Edits to a minibinder against a Trp operon repressor homolog

The target was a Trp operon repressor homolog from Gammaproteobacteria.

Target sequence: MEVVKKGWKQFLHWCYQAENEKQLDALFDLVLTHEEKSDIATRCLIIKELLAQEESQRDIAKNLNVSIAKITRGSNELKRMKASIIQYVKKNLLHS

Starting binder: SAELERFMREIVRLTGSPEVADMFEYVYERDPESARILYLTIKKRPKYGTAVLLFVVLKMMDADAEAAASSNN

Folding the sequences together gives this model.
Amino acid sequence: MEVVKKGWKQFLHWCYQAENEKQLDALFDLVLTHEEKSDIATRCLIIKELLAQEESQRDIAKNLNVSIAKITRGSNELKRMKASIIQYVKKNLLHS
Amino acid sequence: SAELERFMREIVRLTGSPEVADMFEYVYERDPESARILYLTIKKRPKYGTAVLLFVVLKMMDADAEAAASSNN
Repeated sequence: MEVVKKGWKQFLHWCYQAENEKQLDALFDLVLTHEEKSDIATRCLIIKELLAQEESQRDIAKNLNVSIAKITRGSNELKRMKASIIQYVKKNLLHS
Repeated sequence: SAELERFMREIVRLTGSPEVADMFEYVYERDPESARILYLTIKKRPKYGTAVLLFVVLKMMDADAEAAASSNN
């Protein structure tokens, strides 16, 4: 078994063992750099805004203080997503 | 497979969401060992396990997109 695949399964086992958000946050602090956490956080906000469809891409870039290139990239990624992922996020995650 | 179909039926029962079962299928087809760990997580805490599943799906989609971009170069 490759070391990377073994490490990924170990990470998923740690996710299984986490009992609350505090423990999950501590896990992510352990395994992610600050930059990786920032990228994930920004990506979540971009996805949320694009799926809400209430603002133009230019306005989203302005309001989140990110480049329009990053918004365009996020939009293209959404076009490739399975419809079930899009529906789940729209139904359950936009107002969290 | 029969294992996948059993997991997907149980996931719909636990989460109320056929969308979550579809996301699980995406992971299972690419990495069934990881999917089995995620199944246990969903069974233990359905909403939390679904959040972990979504994270894994997004990372797998990013990896597929990077591989596709590299093959075009």

All structures were computed rather than measured, as was every judgment that an edit strengthened, weakened or preserved binding.

Mutant 1. The starting binder, the first template, received lysine in place of Val20 and phenylalanine in place of Asp31. Val20, in helix 2, had rested on target Tyr88, and loop residue Asp31 had grazed target Trp8. The result was a large predicted loss. No reliable complex emerged, and neither edit could be blamed individually.

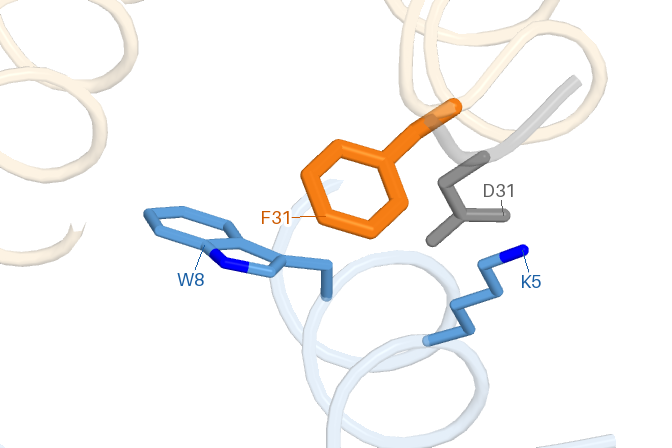
Phenylalanine in place of Asp31 near target Lys5 and Trp8, with the old side chain gray, the new one orange and target residues blue. These views use one predicted model apiece and draw its polar contacts as dashes; the text follows the consensus of the predictions, so the two can differ.

Mutant 2. Alanine went in place of Ser34 and tryptophan in place of Phe55. In helix 3, Ser34 had brushed target Trp8, Lys9 and Leu12; in helix 4, Phe55 had met target Phe11. The pair was predicted to be severely damaging. The binder could not be placed reliably, perhaps because of tryptophan's bulk, although the edits were not separated.

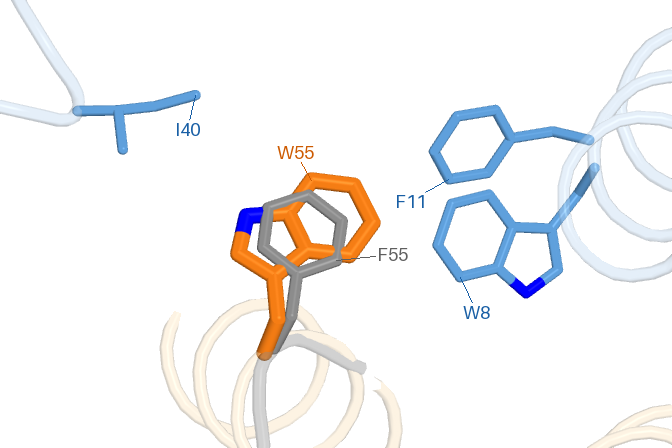
Tryptophan in place of Phe55, with target Trp8, Phe11 and Ile40.

Mutant 3. Methionine was put in place of Leu58, a helix 4 residue lying against target Met81. Predicted affinity was higher, and this became the template. Met58 lightly touched target Arg43, Ile47 and Met81, while binder Glu19 gained contact with target Gln87 and binder Leu54 with target Ile85. A flexible, unbranched chain may have let the helix settle better.

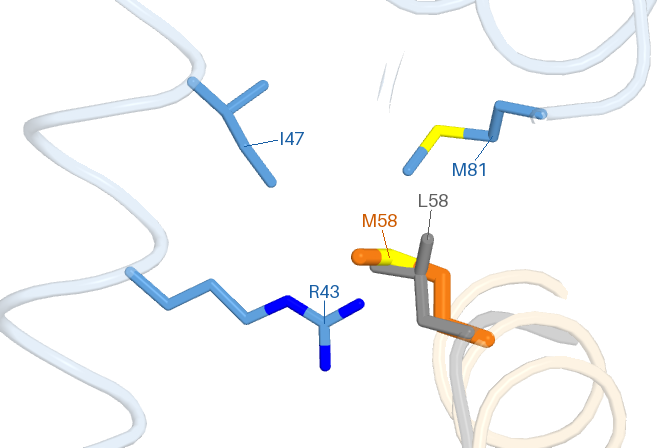
Methionine in place of Leu58, with target Arg43, Ile47 and Met81.

Mutant 4. The edit was leucine in place of binder Glu19, which touched target Ser84 and Gln87 from helix 2 and formed a salt bridge with target Lys91. It was predicted to be strongly deleterious. Leucine kept the first two contacts and reached target Tyr88, but binder Leu54 left target Ile85. Nonpolar contact apparently could not replace the charge pair.

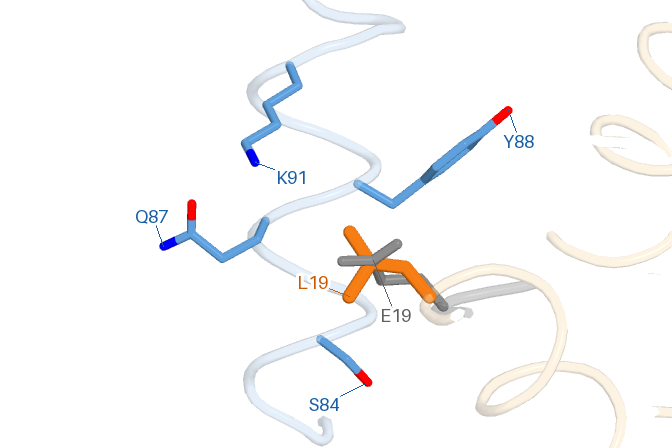
Leucine in place of binder Glu19, with target Ser84, Gln87, Tyr88 and Lys91.

Mutant 5. Isoleucine went in place of Met58, which had skimmed target Arg43, Ile47 and Met81. A predicted loss followed. Ile58 only grazed Arg43, and binder Leu54 parted from target Ile85. The shorter, branched chain probably lacked methionine's reach.

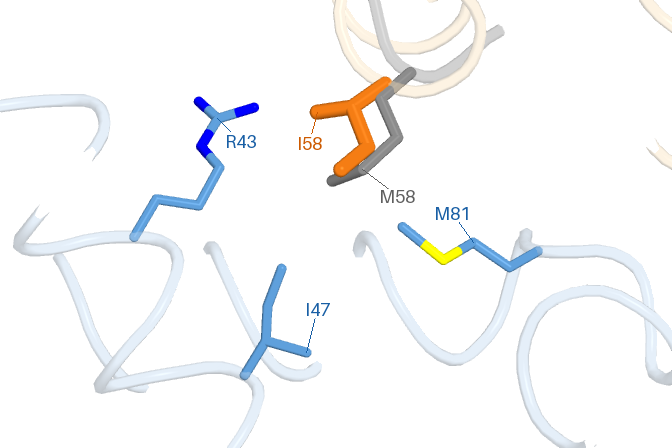
Isoleucine in place of Met58, with target Arg43, Ile47 and Met81.

Mutant 6. This mutant had isoleucine in place of Arg45 and glutamine in place of Met61. Loop residue Arg45 had touched target Glu19 and hydrogen-bonded to the backbone of target Ala18 and Glu19; Met61, in helix 4, had met target Met81. The pair was predicted to be advantageous, and both edits entered the template. Ile45 kept the contact without the hydrogen bonds, while Gln61 touched target Met81 and Lys82 and bonded to the Lys82 backbone. Binder Tyr48 exchanged target Cys15 for Asn20, binder Phe55 reached target Trp8, and binder Glu19 added side-chain packing with target Lys91. The new hydrogen bond may have helped, but neither edit was tested alone.

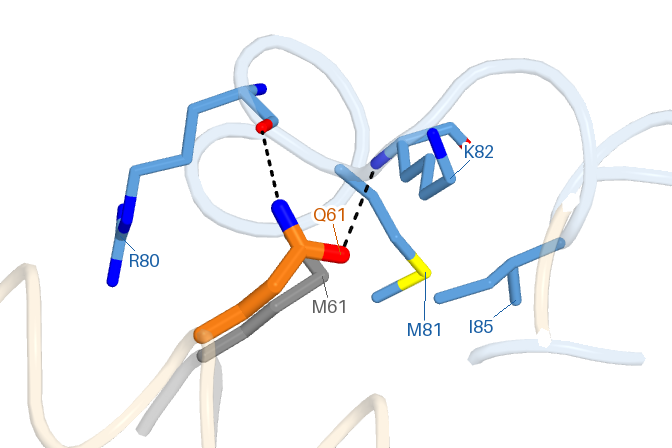
Glutamine in place of Met61, with target Arg80, Met81, Lys82 and Ile85.

Mutant 7. Isoleucine was put in place of Leu40, which leaned on target Tyr16 from helix 3. Predicted affinity was far lower. With no dependable model of the complex, the cause was uncertain; branching next to the backbone may have disturbed the helix or its fit against the ring.

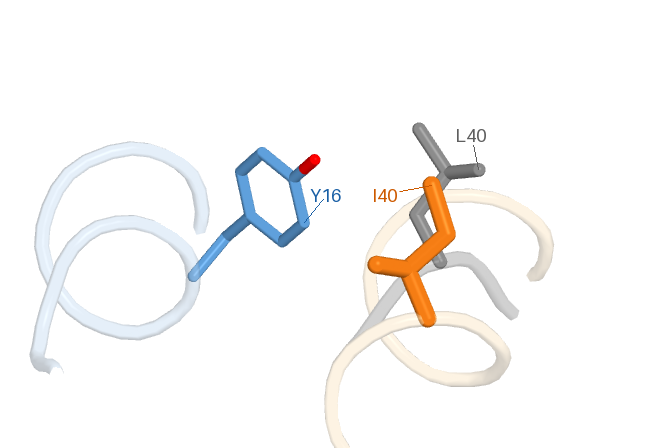
Isoleucine in place of Leu40, beside target Tyr16.

Mutant 8. Methionine went in place of Lys44, a helix 3 residue that lay along target Tyr16 and hydrogen-bonded to its backbone. This was predicted to be highly damaging. The binding arrangement became uncertain. Methionine has a similar reach but no amino group, suggesting that the hydrogen bond or the charge mattered.

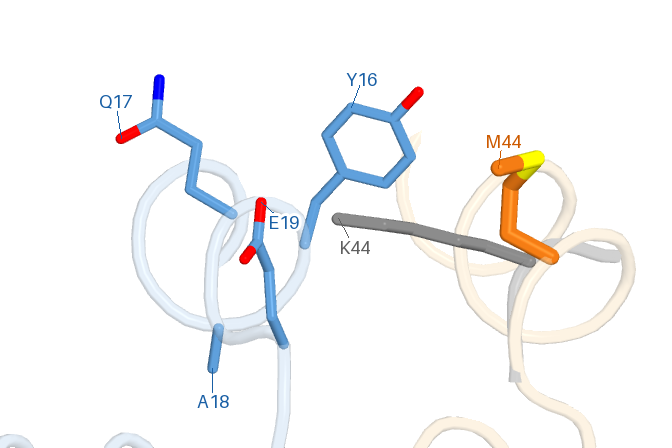
Methionine in place of Lys44, overlaid on the template's pose, with target Tyr16, Gln17, Ala18 and Glu19.

Mutant 9. The edit was isoleucine in place of Gln61, which contacted target Met81 and Lys82 and bonded to the latter's backbone. It brought a large predicted loss. Ile61 touched only Met81; binder Glu19 lost packing with target Gln87 and Lys91, and binder Leu54 with target Ile85. Since the earlier methionine also lacked the hydrogen bond, isoleucine's short, branched shape may have contributed too.

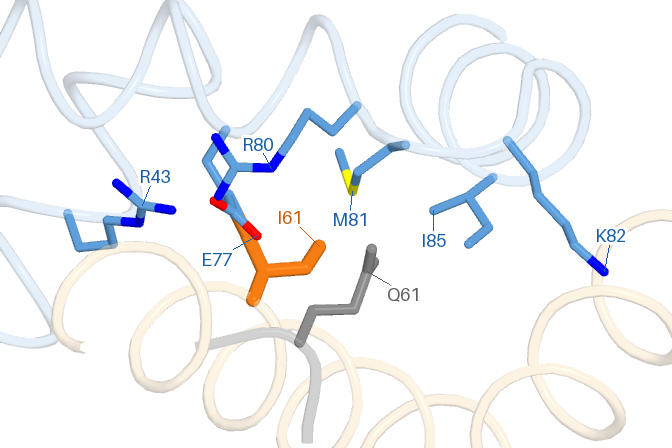
Isoleucine in place of Gln61, with target residues including Met81, Lys82 and Ile85.

Mutant 10. Isoleucine was put in place of Tyr48, in helix 4, which by then touched target Asn20 and Glu21 and hydrogen-bonded to the Glu21 backbone. The edit was predicted to be beneficial and joined the template. Ile48 retained only the Asn20 contact, so the contacts did not explain the improvement. A smaller side chain may have fitted more easily beside this target loop.

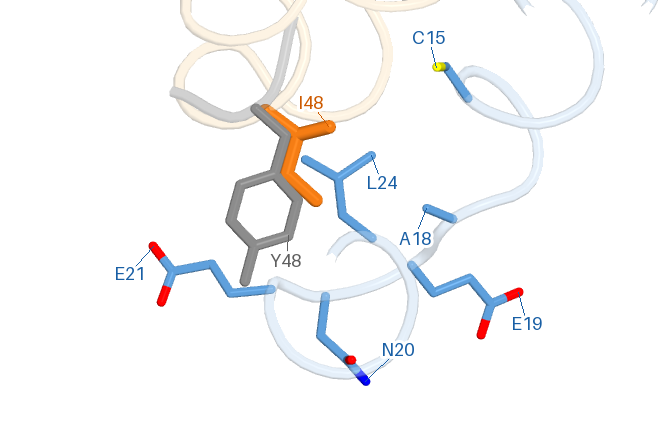
Isoleucine in place of Tyr48, with target residues including Cys15, Asn20 and Glu21.

Mutant 11. Phenylalanine went in place of both Leu40, against target Tyr16, and Leu54, against target Tyr88. Predicted affinity was lower. Phe40 made only slight contact with Tyr16, Phe54 kept Tyr88 and added target Val89, and binder Gln61 lost packing with target Lys82. Either ring, or both, may have been too bulky.

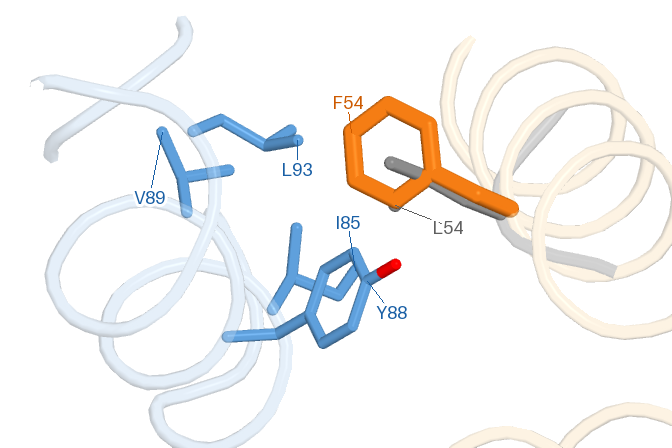
Phenylalanine in place of Leu54, with target Ile85, Tyr88, Val89 and Leu93.

Mutant 12. Phenylalanine was put in place of Met58, which now rested on target Met81. The edit was predicted to be deleterious. The ring pressed against target Arg43, Ile47 and Met81, but binder Gln61 lost its contact and hydrogen bond with target Lys82. Binder Glu19 lost packing with target Lys91, and binder Asp62 approached the like-charged target Glu77. The rigid ring seemed to fill its own site at the expense of others.

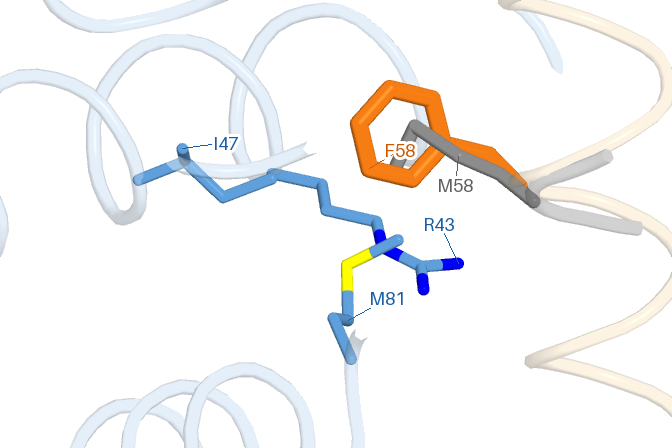
Phenylalanine in place of Met58, with target Arg43, Ile47 and Met81.

Mutant 13. Isoleucine went in place of Thr50, a helix 4 neighbor of target Tyr88. This was predicted to be neutral, and the template stayed unchanged. Ile50 kept that contact, and binder Ile48 gained target Ala18. The threonine hydroxyl appeared dispensable.

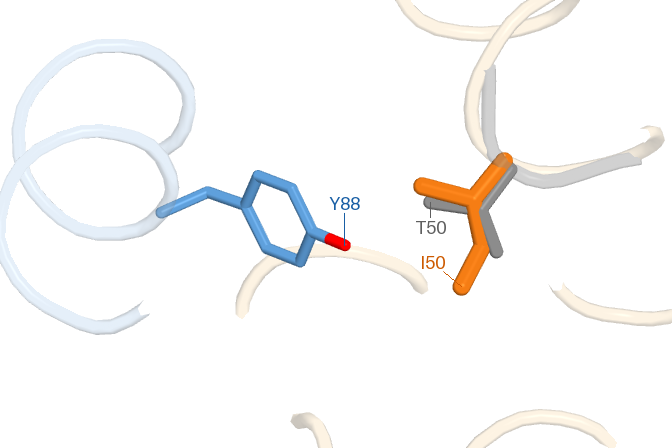
Isoleucine in place of Thr50, beside target Tyr88.

Mutant 14. The edit was valine in place of Ile45, which sat against target Glu19. It was predicted to be tolerated, with no real change, and was not adopted. Val45 only brushed target Ala18 and Glu19, suggesting that close packing here contributed little.

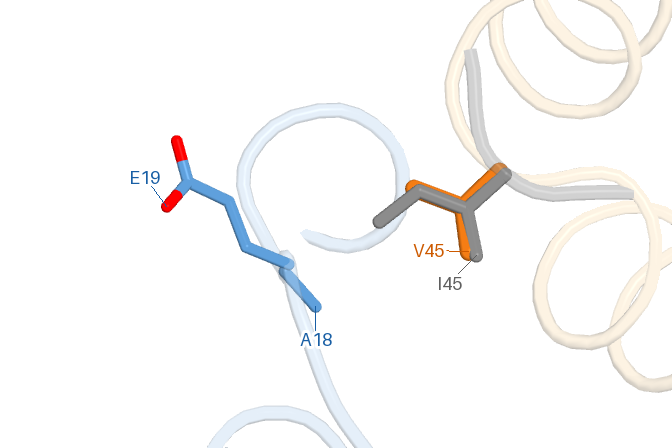
Valine in place of Ile45, with target Ala18 and Glu19.

Mutant 15. Helix 3 received tyrosine in place of Ile37, which touched target Lys9, Leu12 and His13, and valine in place of Thr41, which touched target Tyr16. Together they gave a predicted loss. Those contacts persisted, Tyr37 hydrogen-bonded to His13, and further contacts appeared, including a hydrogen bond from binder Ser34 to target Trp8. However, binder Asp31 lost a salt bridge with target Lys9, which may have outweighed the additions. The edits' separate effects were unknown.

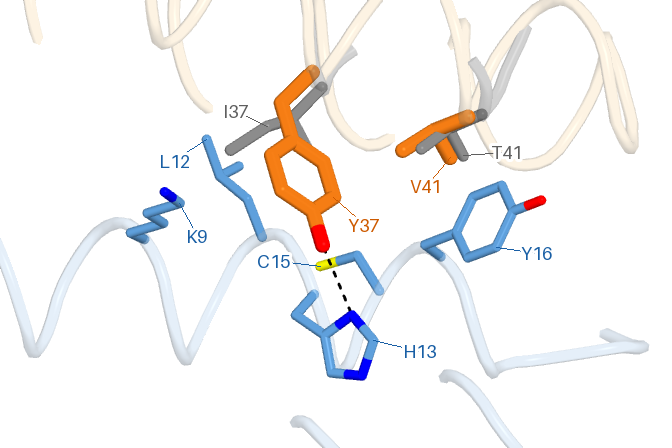
Tyrosine in place of Ile37 and valine in place of Thr41, with target Lys9, Leu12, His13, Cys15 and Tyr16.

Mutant 16. Glutamate was put in place of Val52, which met target Cys15 from helix 4. The edit was predicted to be damaging. Glu52 touched target Cys15 and Leu24, and the gains elsewhere included a salt bridge between binder Lys44 and target Glu19. Placing a charge among nonpolar side chains probably cost more than these returned.

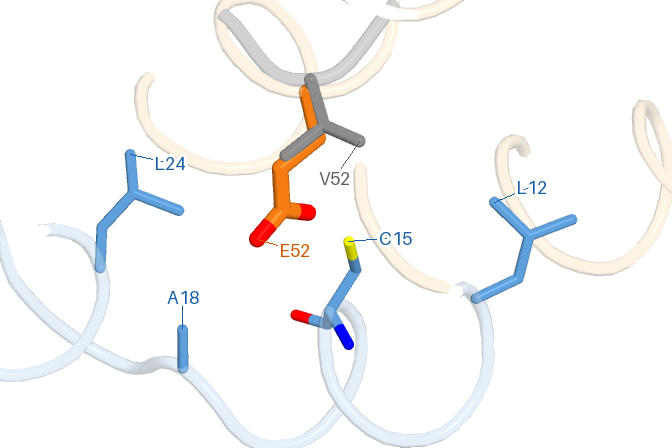
Glutamate in place of Val52, with target Leu12, Cys15, Ala18 and Leu24.

Mutant 17. Phenylalanine went in place of Val20, beside target Tyr88. Predicted affinity was lower. Phe20 kept Tyr88 and some new contacts formed elsewhere, but binder Thr50 lost Tyr88, and binder Glu19 lost packing with target Gln87 and Lys91. The larger ring probably crowded this patch.

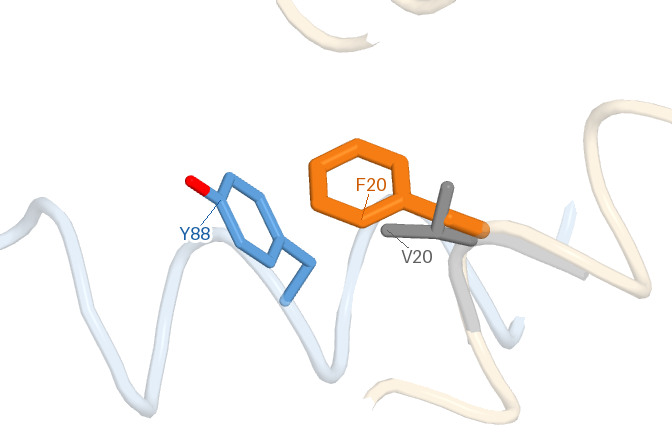
Phenylalanine in place of Val20, beside target Tyr88.

The best design was mutant 10, which differed from the start by Ile45, Ile48, Met58 and Gln61. Its predicted affinity was much higher, and its interface was modelled with confidence.

Final binder: SAELERFMREIVRLTGSPEVADMFEYVYERDPESARILYLTIKKIPKIGTAVLLFVVMKMQDADAEAAASSNN

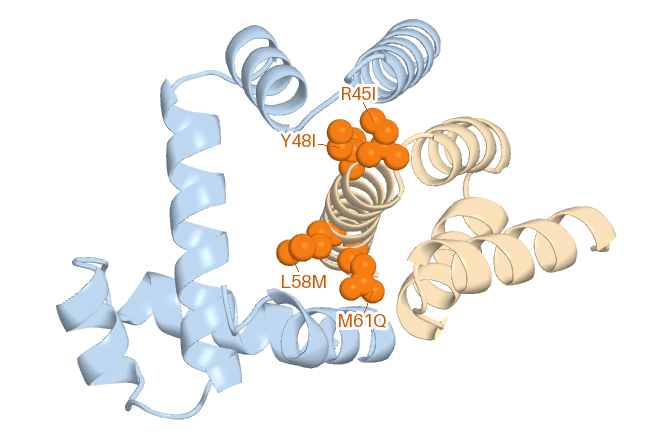
The final complex, with the target pale blue, the binder pale orange and side chains that differ from the start as orange spheres.

The predictions favored modestly sized nonpolar side chains over two target patches. Near the target's N-terminus, binder Phe55 covered Trp8 and Phe11, binder Ile37 met Leu12, binder Val52 met Cys15, and binder Leu40 lay on Tyr16. Near its C-terminus, binder Val20, Met23 and Leu54 gathered around Tyr88, binder Val57 met Ile85, and a flexible methionine at binder position 58 suited Met81.

They also favored specific polar partners: binder Glu19 for target Lys91, binder Lys44 for the target Tyr16 backbone, and binder Gln61 for the target Lys82 backbone. Binder Asp22, Asp31 and Asp62 paired with target Lys82, Lys9 and Arg43, respectively, though none was tested alone. Binder position 48 preferred isoleucine to tyrosine, while 45 accepted isoleucine or valine and 50 accepted threonine or isoleucine.

The predictions argued against nonpolar replacements at binder positions 19, 44 and 61, isoleucine at 40 or 58, a negative charge at 52, and phenylalanine at 20 or 58. Extra contacts at an edited position often came with lower predicted affinity when established ones were lost.